Side-chain replacements in a nanobody modelled against Mut7-C ubiquitin

The target was Mut7-C ubiquitin from Desulfallaceae, possibly a single domain of it: MSSTGIFSVDVDLGVVLAKLVKAPGYQKPKITVSLTGPVTICHLVDYLGIPREYISFVTVNSEKKDWASSLGPGDKIILFPYITGG

The starting nanobody, numbered sequentially rather than by an antibody scheme, was: QVQLVESGGGLVQAGGSLRLSCAASRRTFRGSDMAWFRQAPGKEREFVAKITVSGLRTTYGDSVKGRFTISRDNAEYLVYLQMDSLKPEDTAVYYCAATNIITLSVSEEYFDYWGQGTQVTVSS

Co-folded model of the target and the binder:
């Protein structure tokens, strides 16, 4: 198993960001996607077609990560939107 | 069950145009990047074009860049390859392919679903 092999990650978009997903078949609050590396959080978000200005920050395995961070097998990714109304 | 079916191949004069179509099942189409590959007799299959699931990104092989355009019709589950300024060296069997793997690679090993191919012949 390597970062260049095929692996899966879980992405929690939440209801708000799920509505902004442009990629058909991925417009759900929680998704599992298959990847081959190296793929970054930036690549994943762009692939899904979510405008990055709506995302406040991202965690991977409960750790806040920058957009250039690479993803690995079994990563649990949460996208946090900006607080609505505020 | 066949998931990808190509059509639109044929014989065309050099300098001419042709549009290939690929019909996909709803399940395959909605979750997948779609691509075209081609194989000329005696040659390895080569990448032609890819369009991402969202339709926002396209990638082309160097030999077809500027002449071919890939597009997708999400309502009809169709992928197209518009081929302009055709040359005899474009003669090949053209294959539609699909992947649900998120990758920057265009290697054929990452594509799980393939059509049976459609012949394009470009005469001098």
């Amino acid at each position: 198993m390597s970062s260049t092999g095929i692996f899966s990650v879980d992405v929690d978009l939440g209801v708000v960001l799920a509505k902004l997903v442009k990629a058909p078949g991925y417009q759900k609050p929680k998704i599992t996607v298959s990847l081959t590396g190296p793929v970054t959080i930036c690549h994943l978000v762009d692939y899904l077609g979510i405008p990055r200005e709506y995302i406040s920050f991202v965690t991977v395995n409960s750790e806040k990560k920058d957009w250039a961070s690479s993803l690995g097998p079994g990563d649990k990714i949460i996208l946090f939107p900006y607080i609505t109304g505020g | 069950q066949v998931q990808l079916v190509e059509s639109g191949g044929g014989l065309v004069q050099a300098g001419g145009s042709l549009r290939l179509s690929c019909a996909a099942s709803r399940r395959t189409f909605r979750g997948s990047d779609m691509a075209w590959f081609r194989q000329a007799p005696g040659k390895e299959r080569e990448f032609v074009a890819k369009i991402t699931v969202s339709g926002l990104r396209t990638t082309y092989g160097d030999s077809v860049k500027g002449r071919f355009t890939i597009s997708r019709d999400n309502a009809e589950y169709l992928v197209y390859l518009q081929m302009d300024s055709l040359k005899p060296e474009d003669t090949a069997v053209y294959y539609c392919a699909a992947t649900n793997i998120i990758t920057l690679s265009v290697s054929e090993e990452y594509f799980d679903y393939w059509g049976q191919g459609t012949q394009v012949t470009v005469s001098s």

All structures and outcomes described here were computed, and none was measured in an experiment.

The first trial combined I101->K and Y110->V in the binder's CDR3. I101 had lain against target I6, S34, L35 and T36, and Y110 against I6 and T36. Edited in this way, the binder was predicted to bind far less strongly than the starting design, and no reliable pose emerged. A charge on this partly hydrophobic patch and the loss of an aromatic ring were both plausible causes.

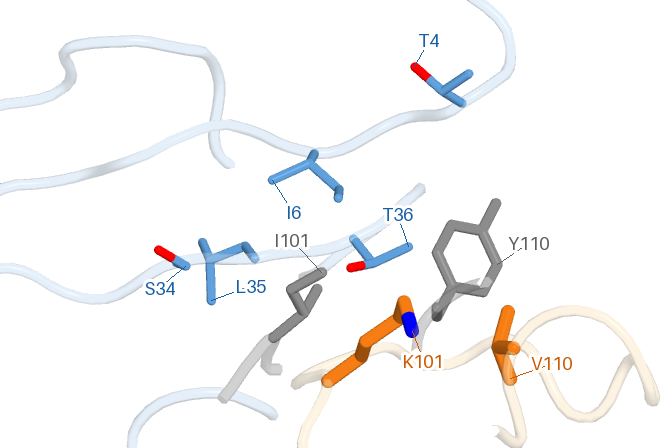
I101->K and Y110->V near target I6, S34, L35 and T36, with old side chains in gray, new ones in orange and target residues in blue. In every panel, a dashed line is a polar contact in that particular model; the description keeps to bonds found in a majority of the models.

The second trial paired D33->Y in CDR1 with I102->N in CDR3. D33 had hydrogen-bonded to target Y47, while I102 touched V33, L35 and Y47 and made backbone hydrogen bonds with S34 and T36. The pair worsened predicted binding severely and left the binder's placement uncertain. Both replacements altered neighbours of target Y47, so neither could be blamed alone.

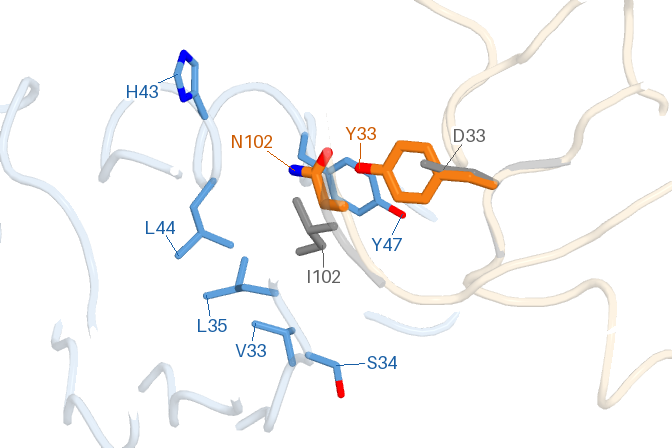
I102->N and D33->Y, laid onto the earlier design's pose, near target V33, L35 and Y47.

The third trial made R30->I in CDR1, where the arginine had rested against target P24. The computed effect on binding was neutral, and R30 stayed. Isoleucine met the same proline, suggesting that nonpolar contact sufficed there at this stage.

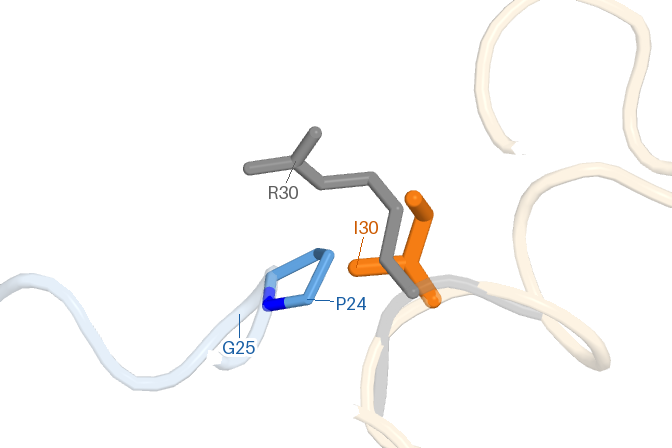
R30->I beside target P24 and G25.

The fourth trial made Y110->H alone, replacing the ring that covered target I6 and T36. The change seemed to hurt predicted binding, and the complex could not be modelled with confidence. The smaller, more polar histidine probably suited that surface less well.

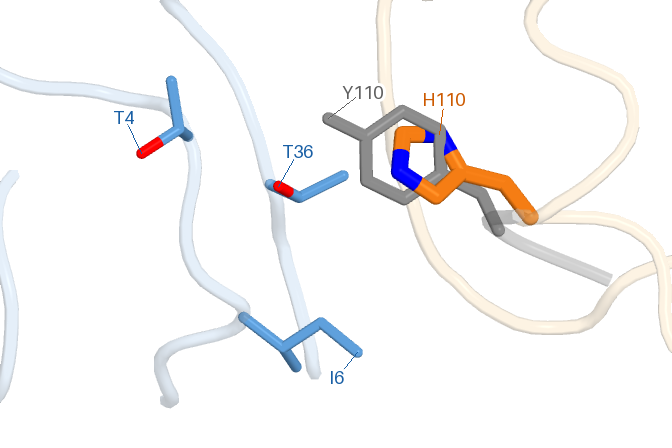
Y110->H near target T4, I6 and T36.

In the fifth trial, L56->V shortened a CDR2 residue that only grazed target K22 and G49. Affinity was expected to decrease. Valine brushed D46 and G49, and binder S54 gained a hydrogen bond to the backbone of target Y47, so the contacts did not explain the loss.

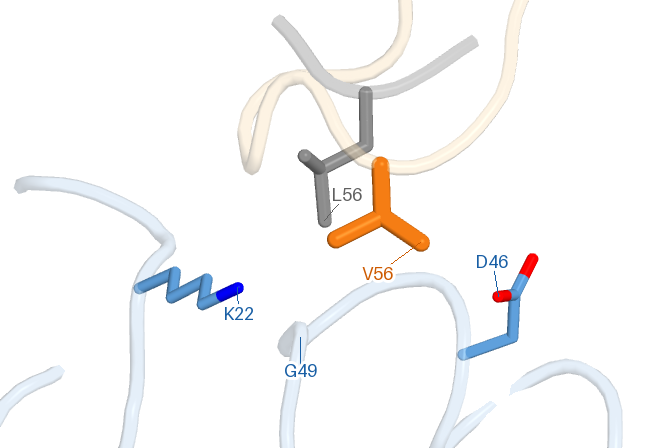
L56->V near target K22, D46 and G49.

The sixth trial made S54->L in CDR2, where serine had touched target K22 and A23. So edited, the binder was predicted to bind about as strongly, and serine was retained. Leucine kept both contacts. Elsewhere, binder T103 gained a hydrogen bond to target T36, while V53 lost contact with target A23 and I101 with T36. The site apparently had room for bulk without rewarding it.

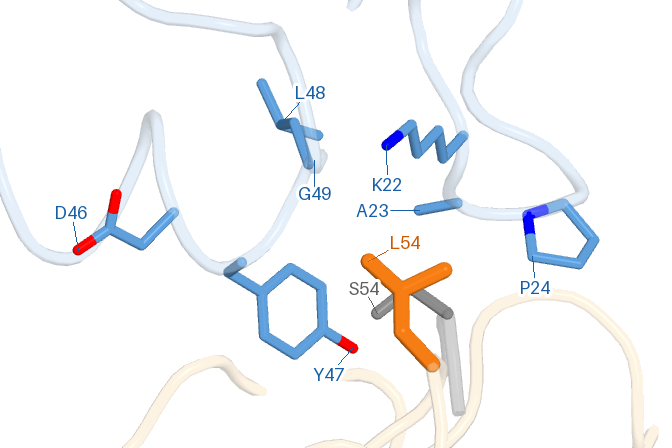
S54->L beside target K22, A23 and Y47.

The seventh trial joined D33->E to Y110->H, altering the hydrogen-bond partner of target Y47 and the ring over I6 and T36. Together they worsened predicted binding greatly, with no dependable pose. Since Y110->H alone had cost less, the longer acid probably added to the harm, perhaps by misplacing its carboxylate.

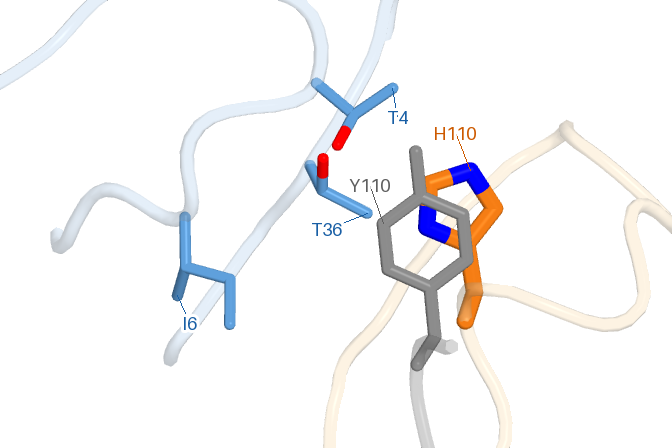
Y110->H near target T4, I6 and T36.

In the eighth trial, S54->G removed the side chain next to target K22 and A23. The effect on predicted binding was negative, and the pose became uncertain. As leucine had been tolerated, the loss of the hydroxyl seemed a less likely cause than lost surface contact or a more flexible loop.

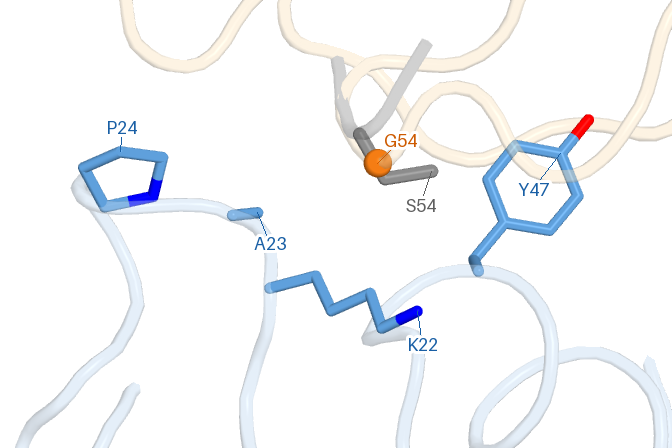
S54->G beside target K22, A23 and Y47.

The ninth trial made I101->A, trimming the side chain that spanned target I6, S34, L35 and T36. This change appeared to hurt badly in the prediction, which gave no trustworthy arrangement. A methyl group was presumably too small for the patch, marking I101 as an anchor.

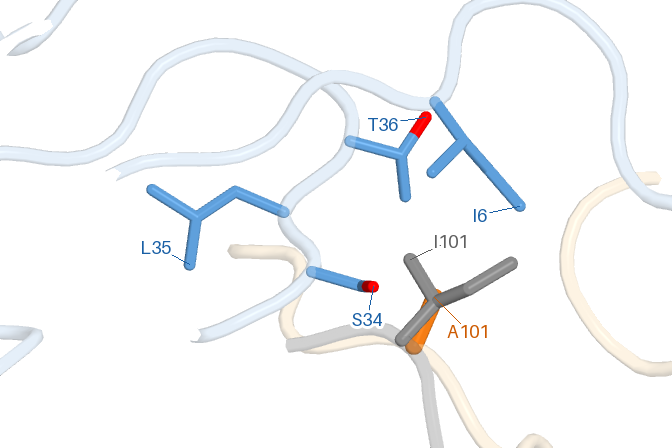
I101->A facing target I6, S34, L35 and T36.

The tenth trial made G31->R in CDR1, where glycine had offered only a backbone hydrogen bond to target Y26. Predicted affinity increased, and the variant replaced the starting design as the running best. Arginine kept that bond and lay along target G25 and Y26. Binder R30 gained hydrogen bonds to the backbone of target P24 and G25, and L56 settled against K22, although T103 left T36. The long side chain probably helped seat CDR1 on this target loop.

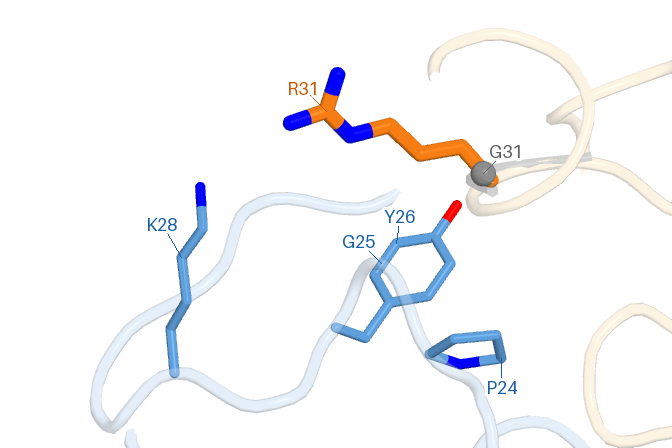
G31->R beside target P24, G25, Y26 and K28.

The eleventh trial made R31->W, replacing the new arginine along target G25 and Y26. With tryptophan, the binder was predicted to bind less strongly than the running best. The ring touched both residues, but the backbone hydrogen bond to Y26 disappeared, and binder L104 lost contact with target H43. Bulk alone evidently fell short, and the loop may have preferred a flexible, polar partner.

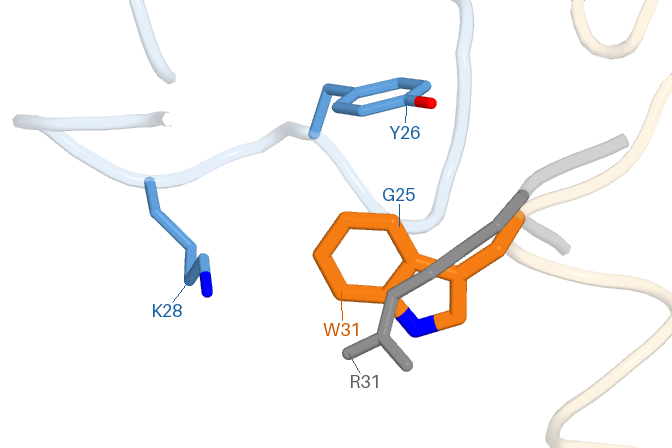
R31->W beside target G25, Y26 and K28.

The twelfth trial combined S54->D, next to target K22 and A23, with Y110->G, where tyrosine now touched T36. The combination worsened modelled binding sharply and yielded no credible pose. Aspartate may have been repelled by the nearby target D46, and glycine left no side chain to cover T36, but their shares could not be separated.

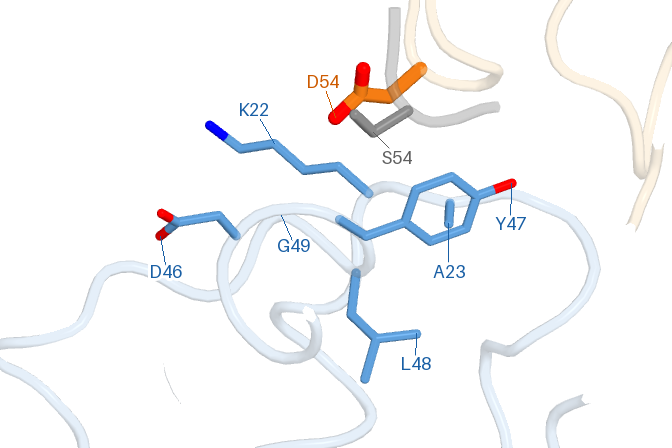
S54->D near target K22, A23, D46 and Y47.

The thirteenth trial made N100->R in CDR3, where asparagine had made only marginal contact with target Y26, S34 and Y47. The predicted effect was neutral, and N100 remained. Arginine merely skimmed Y26 and S34, so the position seemed too loosely engaged to gain from the longer side chain.

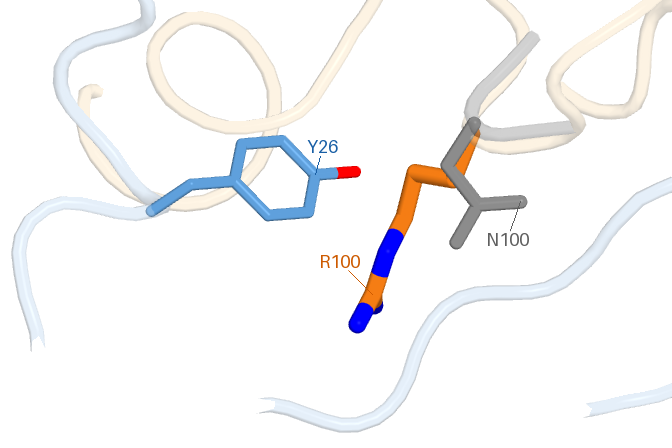
N100->R near target Y26.

The fourteenth trial made I102->H, replacing the isoleucine set against target V33, L35 and Y47. The change seemed to help predicted binding and was carried into the running best. Histidine preserved the backbone bonds to S34 and T36, exchanged V33 and L35 for contact with both Y26 and Y47, and hydrogen-bonded to Y26. Binder S54 moved from target K22 toward L48 and bonded to the backbone of Y47, while R31 lost its backbone bond to Y26. A compact polar ring probably suited the two tyrosines better than an aliphatic group did.

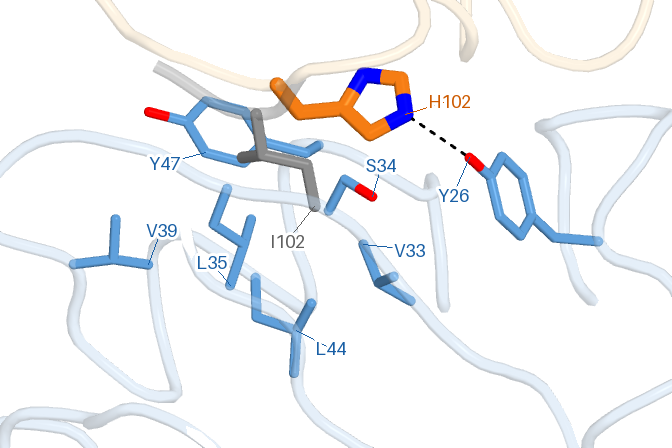
I102->H among target Y26, V33, L35 and Y47.

The fifteenth trial paired T103->S with Y110->L, both at CDR3 positions that touched target T36. With these replacements, affinity was expected to increase, and both entered the running best. Each new residue still met T36, and binder S54 gained a hydrogen bond to the backbone of target D46. The smaller side chains may have let the binder settle more favorably, but neither could be credited separately.

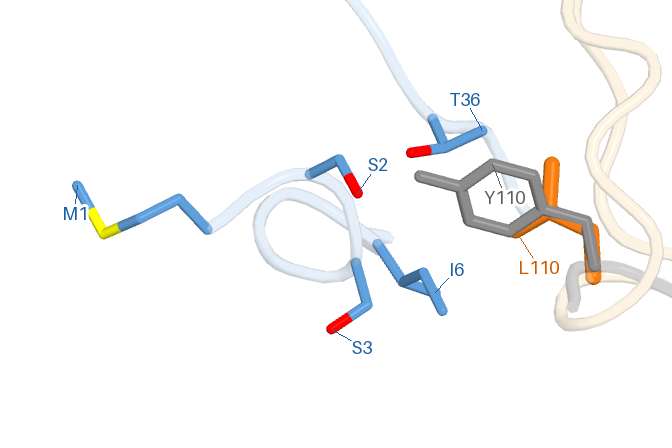
Y110->L near target S3, I6 and T36.

The sixteenth trial combined S54->D with H102->Y. Serine had bonded to the backbone of target D46 and Y47 and touched L48, while histidine had engaged Y26 and Y47. Thus altered, the binder was predicted to bind far less strongly. Aspartate lost those bonds and lay against K22 and A23. Tyrosine kept the backbone pairing but left Y26 for L35, V39, H43 and Y47, and binder L104 lost its backbone bond to target Y47. The lost hydrogen bonds offered a likely explanation, though either replacement could have dominated.

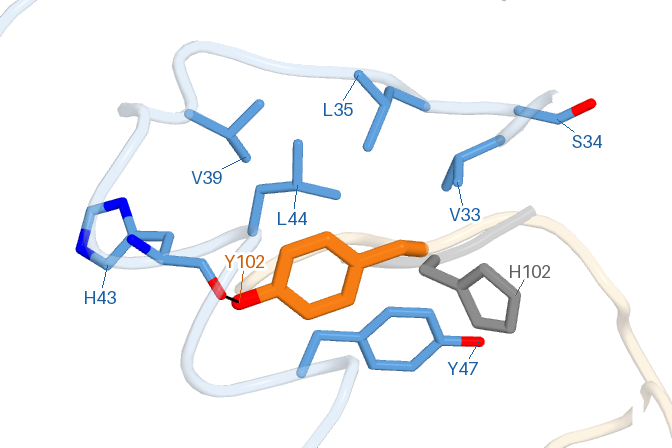
H102->Y among target L35, V39, H43 and Y47.

The seventeenth trial made I101->V at the patch formed by target I6, S34, L35 and T36. This replacement left predicted binding essentially alone, and isoleucine was kept. Valine reached the same residues, suggesting that a branched hydrophobic side chain could do what alanine had not.

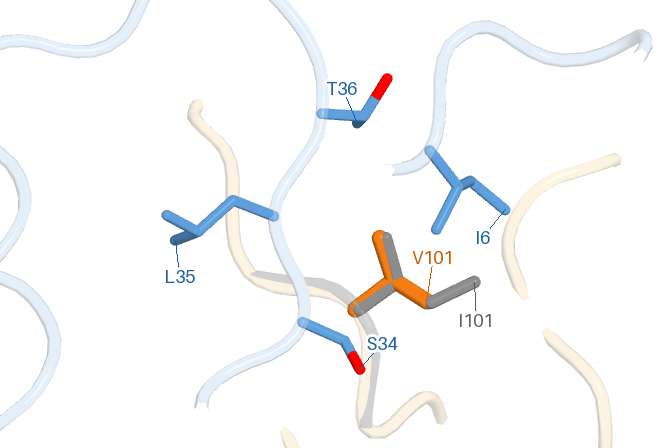
I101->V facing target I6, S34, L35 and T36.

The eighteenth trial paired R30->E with H102->I. Arginine had touched target P24 and G25 and bonded to their backbone, and histidine had bridged Y26 and Y47. The computed effect on binding was strongly negative. Glutamate lost the bond to P24, as might be expected of a side chain that could not donate to a carbonyl. Isoleucine returned to V33, L35 and Y47 without the bond to Y26, and binder S54 lost its bond to target D46. Undoing the earlier gain from histidine probably contributed, while the cost of glutamate remained unresolved.

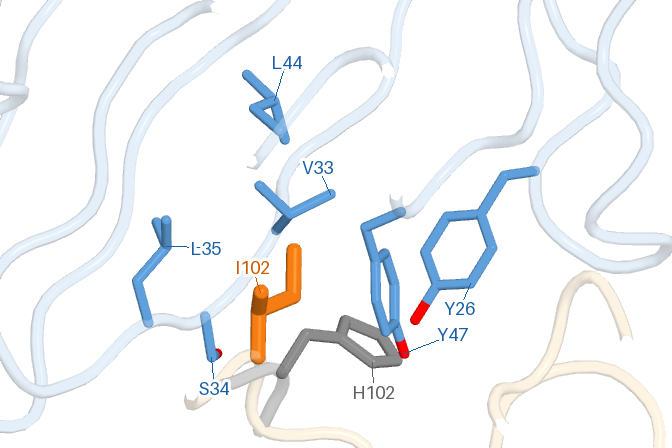
H102->I among target Y26, V33, L35 and Y47.

The best design overall carried G31->R, I102->H, T103->S and Y110->L. It had a confidently modelled interface and was predicted to bind far better than the starting nanobody. Its sequence was: QVQLVESGGGLVQAGGSLRLSCAASRRTFRRSDMAWFRQAPGKEREFVAKITVSGLRTTYGDSVKGRFTISRDNAEYLVYLQMDSLKPEDTAVYYCAATNIHSLSVSEELFDYWGQGTQVTVSS

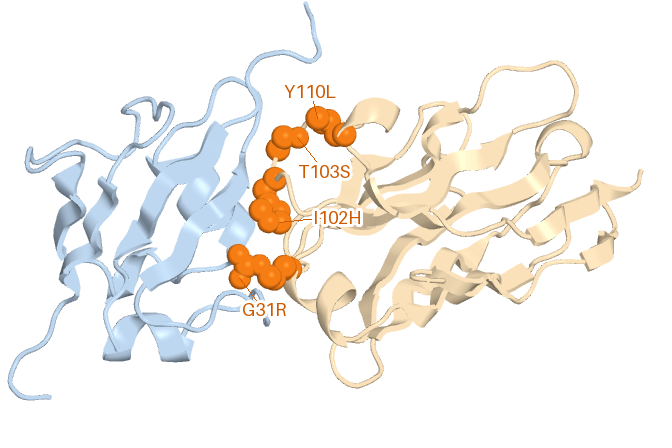
The whole final complex, with the target in pale blue, the binder in pale orange and the side chains that differ from the start as orange spheres.

Taken together, the predictions favored a CDR3 anchored along target S34 to T36. Binder position 101 needed a branched hydrophobic side chain, isoleucine or valine, against target I6 and L35. Position 102 paired with the target backbone and did best as histidine, touching target Y26 and Y47 and hydrogen-bonding to Y26. Serine at 103 and leucine at 110 were favored as a pair beside target T36, and binder L104 supplied a backbone bond to target Y47.

In CDR1, the predictions favored arginine at 31 over glycine or tryptophan, despite the like charge of target K28 nearby. In the best design it bonded to the backbone of target G25 and T32, while binder R30 held P24 and G25. In CDR2, serine at 54 bonded to the backbone of target D46 and Y47, and leucine at 56 rested against K22. Binder V53, against target A23 and Y26, and R57, in a salt bridge with D46, completed the interface but were never varied.

The predictions argued against alanine at 101, glycine at 54, valine at 56 and histidine at 110. Lysine at 101, asparagine or tyrosine at 102, valine or glycine at 110, tyrosine at 33 and acidic replacements at 30, 33 or 54 appeared only in unfavorable pairs, so the case against each was less certain.